Researcher: The target is a bacterial protein containing a polymerase nucleotidyl transferase domain, and the binder is an 81-residue minibinder.

Target sequence: MDKEKIIKILRDNRPLLARHHVRSLSVFGSVVRGKVGPSSDIDVLVEFEPGAAVGLFEFMRLKRELSELLGMEVDLGTPDALHPALRDDILREAVHVA

Starting binder: MEEELERLERQLKRFRSIRRKIKELAERIMKIFEESGEISSAEAEEADELLWEFYMKIEFYKSRLRAKIEEVREEIEEESR

Modelled complex:
């Protein structure tokens, strides 16, 4: 599965993202660099709507639903959890999906 | 330098394990609240917030460690030139 197919699947499922209060979704890491293997996780960054009370329970539901949708394990993260030394590099390579 | 990298990578694996265990704990707690019909209760919300804070702190420390690993890798590359 390549980058363009992953992006298309995620874009075709915007109602799922809206249900989880997602403001934006991006992919990064091996997907962006074209190095996705059979055991690869898909690195995904999510930002939630301002004021949404998203906790760990909903975060994990979103991760599970994205993994099921793609048929691959999703490593879901947020920019807020990234240490500044790493954040800028990741955001520069990230590809906006939705 | 290479020994330091190995130690840092082992430490990263330990944080990844902690992250996995936090998610497993959260799933168990969430299931209890769901089965009792209390997933929207004040108690469930409080538990969720505490788990989220802990998860975010572990993610932050993990990402800081990843940044340090990158720094050490760059130093090894420079020394081999």
């Amino acid at each position: 599965m390549d980058k363009e197919k992953i992006i298309k699947i995620l874009r075709d499922n915007r109602p799922l993202l809206a249900r989880h209060h997602v403001r934006s979704l991006s992919v990064f890491g091996s997907v962006v660099r074209g190095k996705v293997g059979p055991s690869s996780d898909i690195d995904v960054l999510v930002e939630f709507e301002p004021g949404a009370a998203v906790g760990l329970f909903e975060f994990m539901r979103l991760k599970r639903e994205l993994s099921e949708l793609l048929g691959m394990e999703v490593d879901l993260g947020t920019p807020d959890a990234l240490h500044p030394a790493l954040r800028d590099d990741i955001l520069r390579e990230a590809v906006h999906v939705a | 330098m290479e020994e330091e990298l190995e130690r840092l990578e082992r430490q990263l694996k330990r944080f990844r394990s902690i992250r996995r265990k936090i998610k497993e704990l959260a799933e168990r707690i969430m299931k209890i609240f769901e089965e009792s019909g209390e997933i929207s209760s004040a108690e469930a919300e409080e538990a969720d917030e505490l788990l989220w804070e802990f998860y975010m702190k572990i993610e932050f420390y993990k990402s800081r460690l990843r940044a340090k690993i990158e720094e050490v890798r760059e130093e090894i590359e420079e020394e081999s030139r």

Where do they meet?

Modeller: Two binder helices cover a hydrophobic patch of target L56, F57, F59 and M60, with the second continuing along target D80 to L86. All structures and binding outcomes here come from computation, not measurement.

Researcher: The first round makes M30→V in helix 1 and I39→L in the loop. Both original residues rest against target F57. In which direction does this push binding?

Modeller: Sharply downward, in the prediction. No reliable pose emerges, so the starting design stays the baseline. The fit around target F57 may suffer, but neither mutation can be singled out.

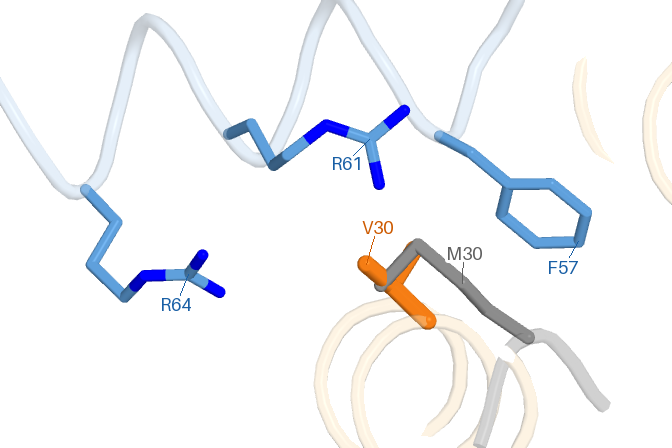
Binder M30→V beside target F57, R61 and R64, with the old side chain gray, the new one orange and target residues blue. In every panel, a dashed line is a polar contact in that particular model; the discussion ignores those that don't recur across predictions.

Researcher: Binder A26 contacts target L56 and M60, binder E27 target M60, and binder R66 target L86. Is the A26→L, E27→K, R66→H variant a weaker or stronger partner?

Modeller: Apparently neither, as modelled, so the baseline stands. Each position keeps a target partner, though binder L26 meets only L56. Gains and losses elsewhere may cancel out.

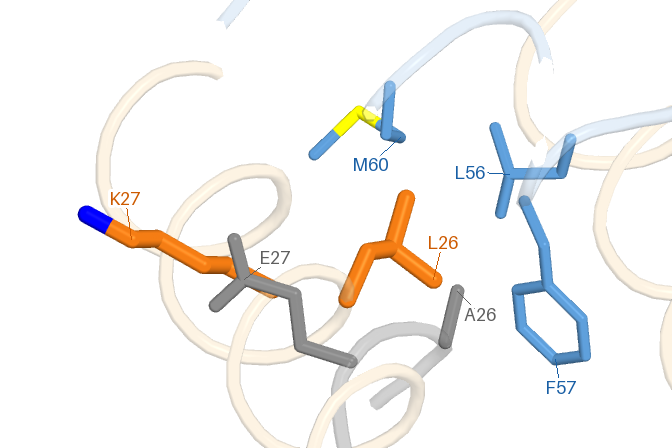
Binder A26→L and E27→K with target L56, F57 and M60.

Researcher: In helix 2, D48 lies against target G55 and F57 and hydrogen-bonds to the backbone of target L56 and F57. Binder M56 touches target D80 and A81. Do D48→E and M56→R, with A26→V, compromise binding?

Modeller: Yes, predicted binding falls steeply, with no dependable placement. Glutamate's extra carbon could spoil the backbone hydrogen bonds, though the other mutations may contribute.

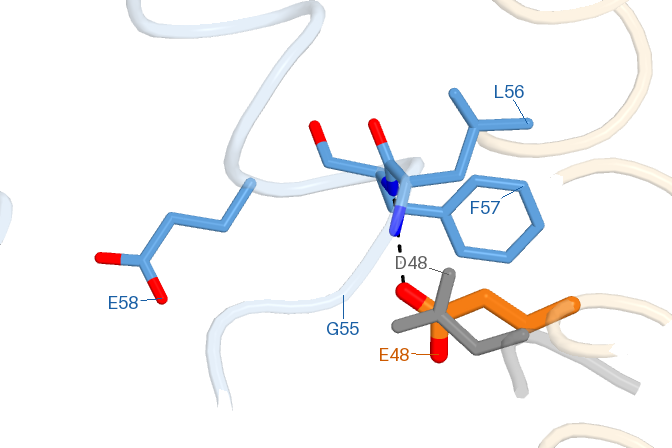
Binder D48→E with target G55, L56, F57 and E58.

Researcher: Binder M30 meets target F57, and binder R64 meets target H83. Would M30→D with R64→S bind better or worse than the baseline?

Modeller: Far worse, by prediction, and the complex is uncertain. Placing a carboxylate against an aromatic ring is one plausible cost.

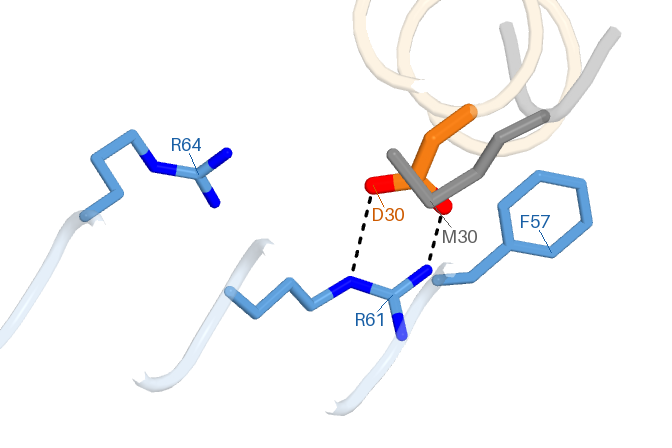
Binder M30→D with target F57, R61 and R64.

Researcher: In helix 2, Y55 covers target L56 and F59, while binder F60 covers target H83 and P84. Which way do Y55→I and F60→Y push binding?

Modeller: Far downward, as computed, without a trustworthy pose. Isoleucine may lack the ring's reach, but its effect is inseparable from the added hydroxyl at binder position 60.

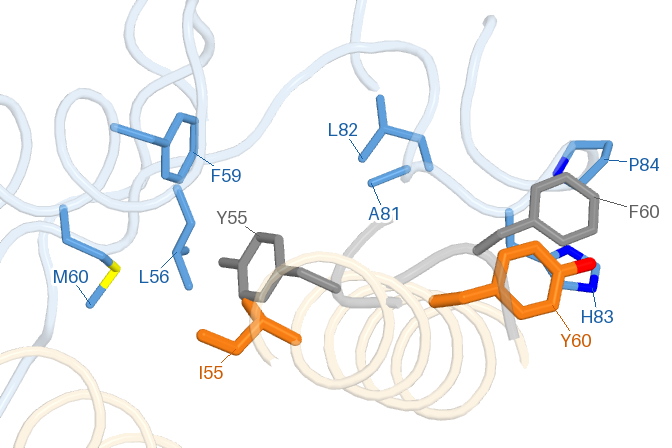
Binder Y55→I and F60→Y with target L56, F59, M60 and A81 to P84.

Researcher: Binder K23 contacts target M60, binder D48 holds the target backbone, and binder E59 grazes target A81. Do K23→V, D48→F and E59→Q make a weaker or stronger partner?

Modeller: Much weaker, it appears from the prediction, which settles on no clear arrangement. A phenylalanine side chain cannot supply aspartate's hydrogen bonds, which may be part of the reason.

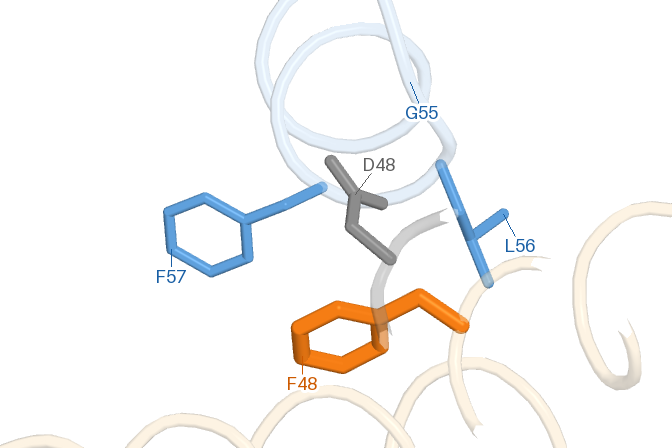
Binder D48→F with target G55, L56 and F57.

Researcher: Binder K23 and A26 share target M60, and L51 in helix 2 sits against target L56 and F57. Do K23→Y, A26→I and L51→Y compromise binding?

Modeller: Yes, severely in the model, leaving no credible pose. Enlarging all three side chains together could crowd the patch.

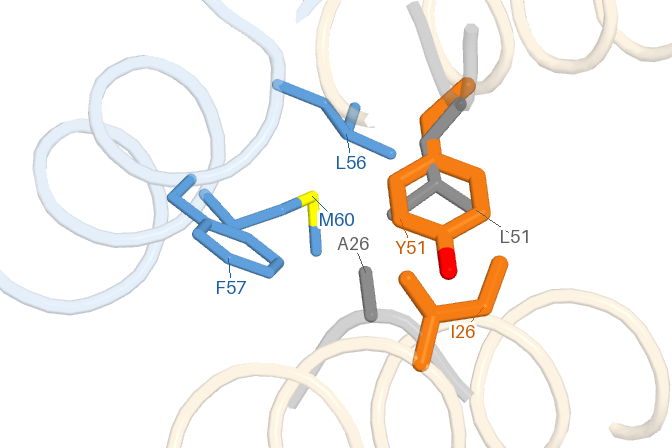
Binder L51→Y and A26→I with target L56, F57 and M60.

Researcher: Further along helix 2, A67 touches target A85. Would A67→G bind better or worse?

Modeller: Worse than the baseline, the prediction says. Glycine only brushes target L86, and binder R66 loses its contact with that leucine. Removing the methyl group probably costs packing and may loosen the helix.

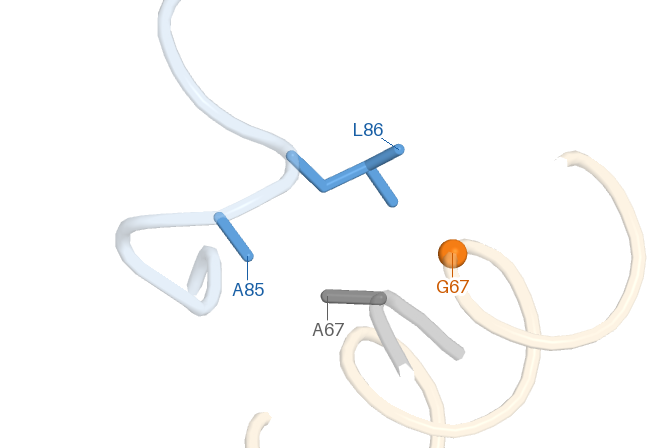
Binder A67→G with target A85 and L86.

Researcher: In helix 1, E34 forms a salt bridge with target R61, while binder K23 and E59 adjoin target M60 and A81, respectively. Where do K23→R, E34→A and E59→Q push binding?

Modeller: Steeply downward in the calculation, with the binder's position unresolved. Alanine cannot make the salt bridge, but this round doesn't isolate that loss.

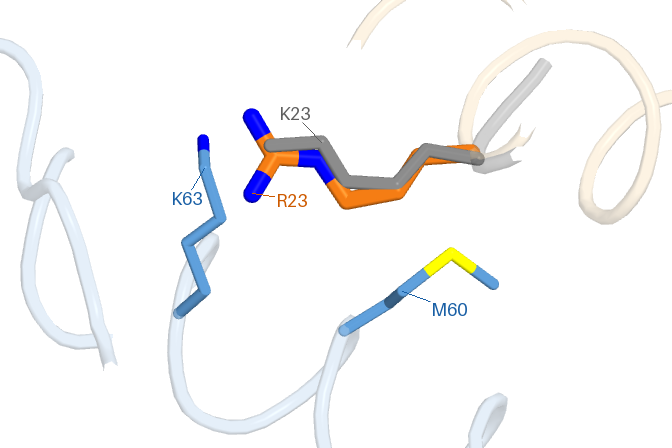
Binder K23→R with target M60 and K63.

Researcher: D48→M alone replaces the aspartate bonded to the backbone of target L56 and F57. Is that a weaker or stronger partner?

Modeller: Far weaker, as predicted, and no convincing complex forms. This time the loss belongs to binder position 48, which seems to need a short polar group that methionine's greasy chain cannot replace.

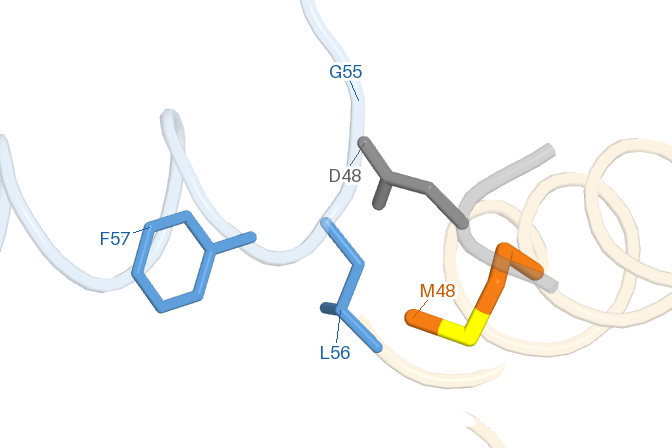
Binder D48→M with target G55, L56 and F57.

Researcher: In helix 2, S63 nestles against target L82 and hydrogen-bonds to the backbone of target H83. Does S63→I compromise binding?

Modeller: Yes, the expected loss is large, and the pose is unreliable. Isoleucine removes the hydroxyl and adds branched bulk where space is probably tight.

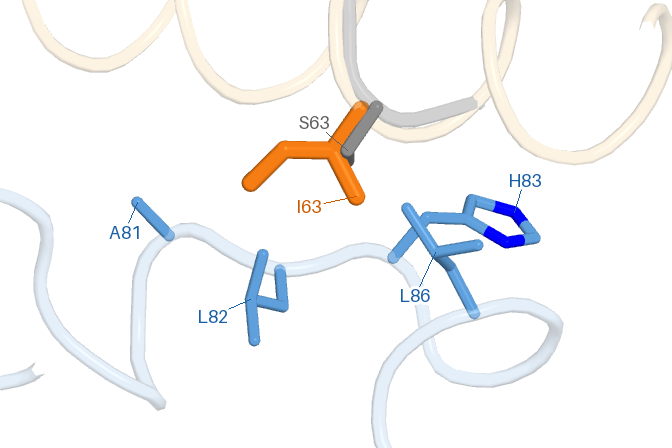
Binder S63→I, laid onto the earlier design's pose, with target A81, L82, H83 and L86.

Researcher: Binder E34 pairs with target R61, and binder L51 contacts target L56 and F57. Would E34→I with L51→F bind better or worse?

Modeller: Much worse, as modelled, with no well-defined placement. The missing charge, the bulkier ring or both could be responsible. The baseline is still the starting design.

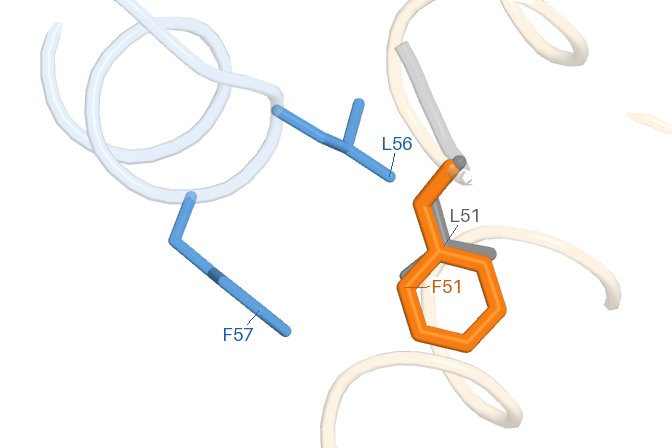
Binder L51→F with target L56 and F57.

Researcher: Binder K23 leans on target M60, while E70 in helix 2 has no lasting target contact. In which direction do K23→M and E70→K push binding?

Modeller: Upward, by prediction, and both enter the baseline. Binder M23 reaches target L56 and M60, binder K70 forms a salt bridge with target D89, and binder M30 gains target M60. Better hydrophobic coverage and charge pairing could each help.

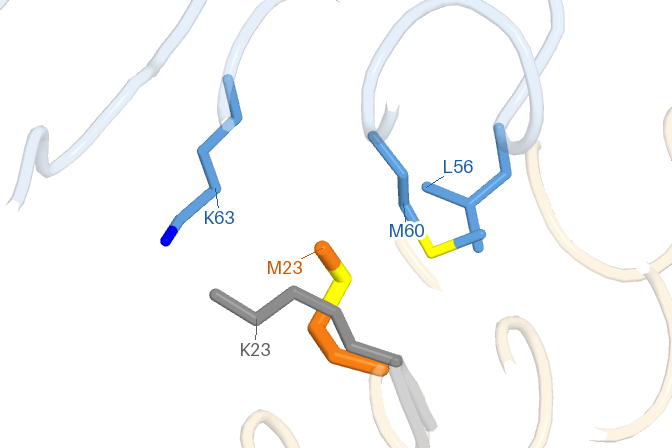
Binder K23→M with target L56, M60 and K63.

Researcher: Binder D48 bonds to the target backbone, binder R64 contacts target H83, and binder A67 now just skims target H83 and A85. Do D48→N, R64→D and A67→H compromise binding relative to this baseline?

Modeller: No, they are a predicted improvement, and all carry forward. Binder N48 keeps the backbone hydrogen bonds, plausibly because it matches aspartate's length. Binder D64 still meets target H83, and binder H67 settles on target A85. Binder E59 and S63 also gain packing with target A81 and L86, respectively. No single mutation can take the credit.

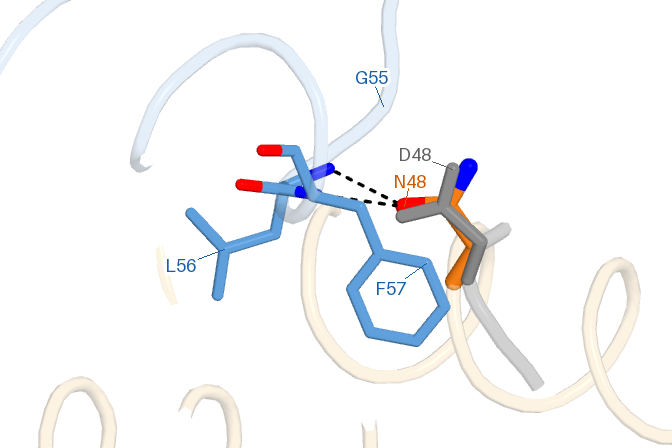
Binder D48→N with target G55, L56 and F57.

Researcher: Binder Y55 covers target L56 and F59 and now hydrogen-bonds to the backbone of target L76. Binder F60 touches target H83 and shares a backbone hydrogen bond with target A81. Binder E34 still pairs with target R61. Do E34→M, Y55→R and F60→T make a weaker or stronger partner?

Modeller: Much weaker, the model suggests, and the pose shifts. Binder M34 meets target F57, binder R55 keeps target F59 and bonds to target T78, and binder T60 hardly reaches target A81. Binder A26 leaves the patch. Losing both aromatic rings and the original salt bridge probably outweighs the new contacts.

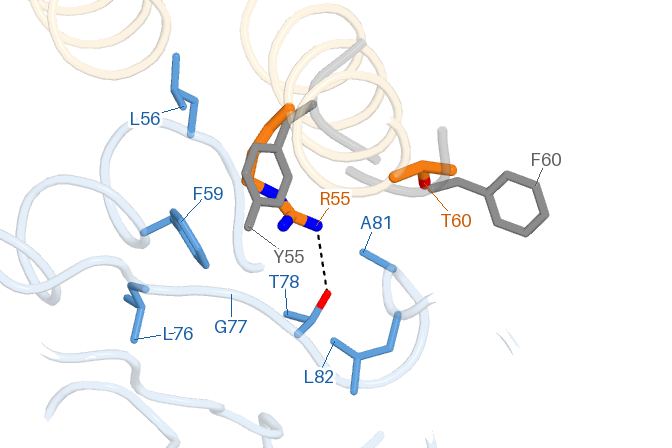
Binder Y55→R and F60→T with target L56, F59, L76 to T78, A81 and L82.

Researcher: Binder S63 touches target L82 and L86 and bonds to target H83's backbone, while binder E34 holds target R61. Do E34→D and S63→Y bind better or worse than the baseline?

Modeller: Far worse, as computed. Binder D34 makes no stable contact, perhaps being too short. Binder Y63 retains only target L82, and binder E59 and F60 lose their packing and backbone bond with target A81. The ring may wedge this stretch apart.

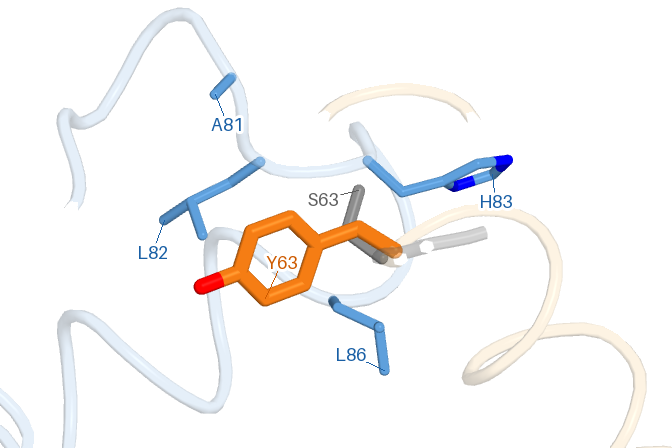
Binder S63→Y with target A81, L82, H83 and L86.

Researcher: In helix 1, I22 grazes target L56. Binder L51 contacts target L56 and F57, and binder D64 target H83. Which way do I22→V, L51→M and D64→L push binding?

Modeller: Downward in the prediction, so none is kept. Binder V22 has no persistent contact, binder M51 loses target F57, and binder L64 stays on target H83. Thinner packing over the patch is a possible cause.

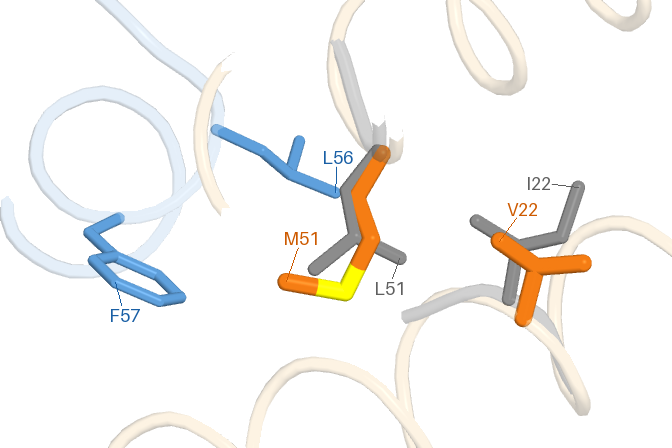
Binder L51→M and I22→V with target L56 and F57.

Researcher: In helix 2, E49 makes no consistent target contact. Is the E49→Q variant a weaker or stronger partner?

Modeller: Stronger, it appears from the model, and it becomes the baseline. Binder Q49 only brushes target V54 and G55, but binder N48 gains a backbone-to-backbone hydrogen bond with target L56. Removing a charge may let this segment seat better, even though binder E45 now approaches the similarly charged target E58.

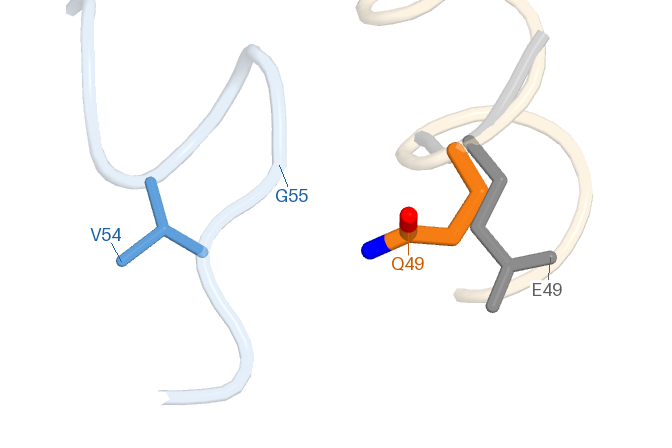
Binder E49→Q with target V54 and G55.

Researcher: Which design is best overall?

Modeller: The one carrying K23→M, D48→N, E49→Q, R64→D, A67→H and E70→K. It is predicted to bind far better than the start, with a confidently modelled interface.

Its sequence: MEEELERLERQLKRFRSIRRKIMELAERIMKIFEESGEISSAEAEEANQLLWEFYMKIEFYKSDLRHKIKEVREEIEEESR

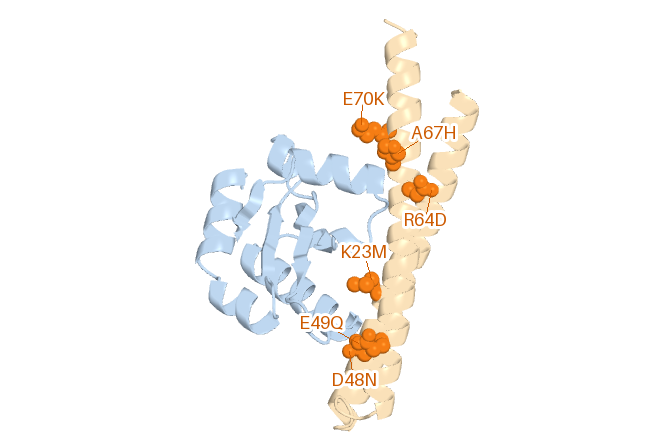
The whole final complex, with the target pale blue, the binder pale orange and side chains that differ from the start as orange spheres.

Researcher: What does this target want from a binder?

Modeller: The predictions favor hydrophobic cover for target L56, F57, F59 and M60, supplied by binder M23, A26, M30, I39, L51, W52 and Y55, with binder F60 against target H83. They also favor short polar side chains that bond to the target backbone: asparagine or aspartate at binder position 48, and serine at 63. Neutral glutamine is preferred to glutamate at 49. Around this core, binder R19, E34 and K70 pair with target D75, R61 and D89, though no round isolates those bridges.

The clearest things to avoid in the binder are methionine at 48, isoleucine at 63 and glycine at 67. More tentatively, since the evidence comes from combined mutations, the predictions favor keeping methionine at 30, glutamate at 34, leucine at 51 and the original aromatic residues at 55 and 60.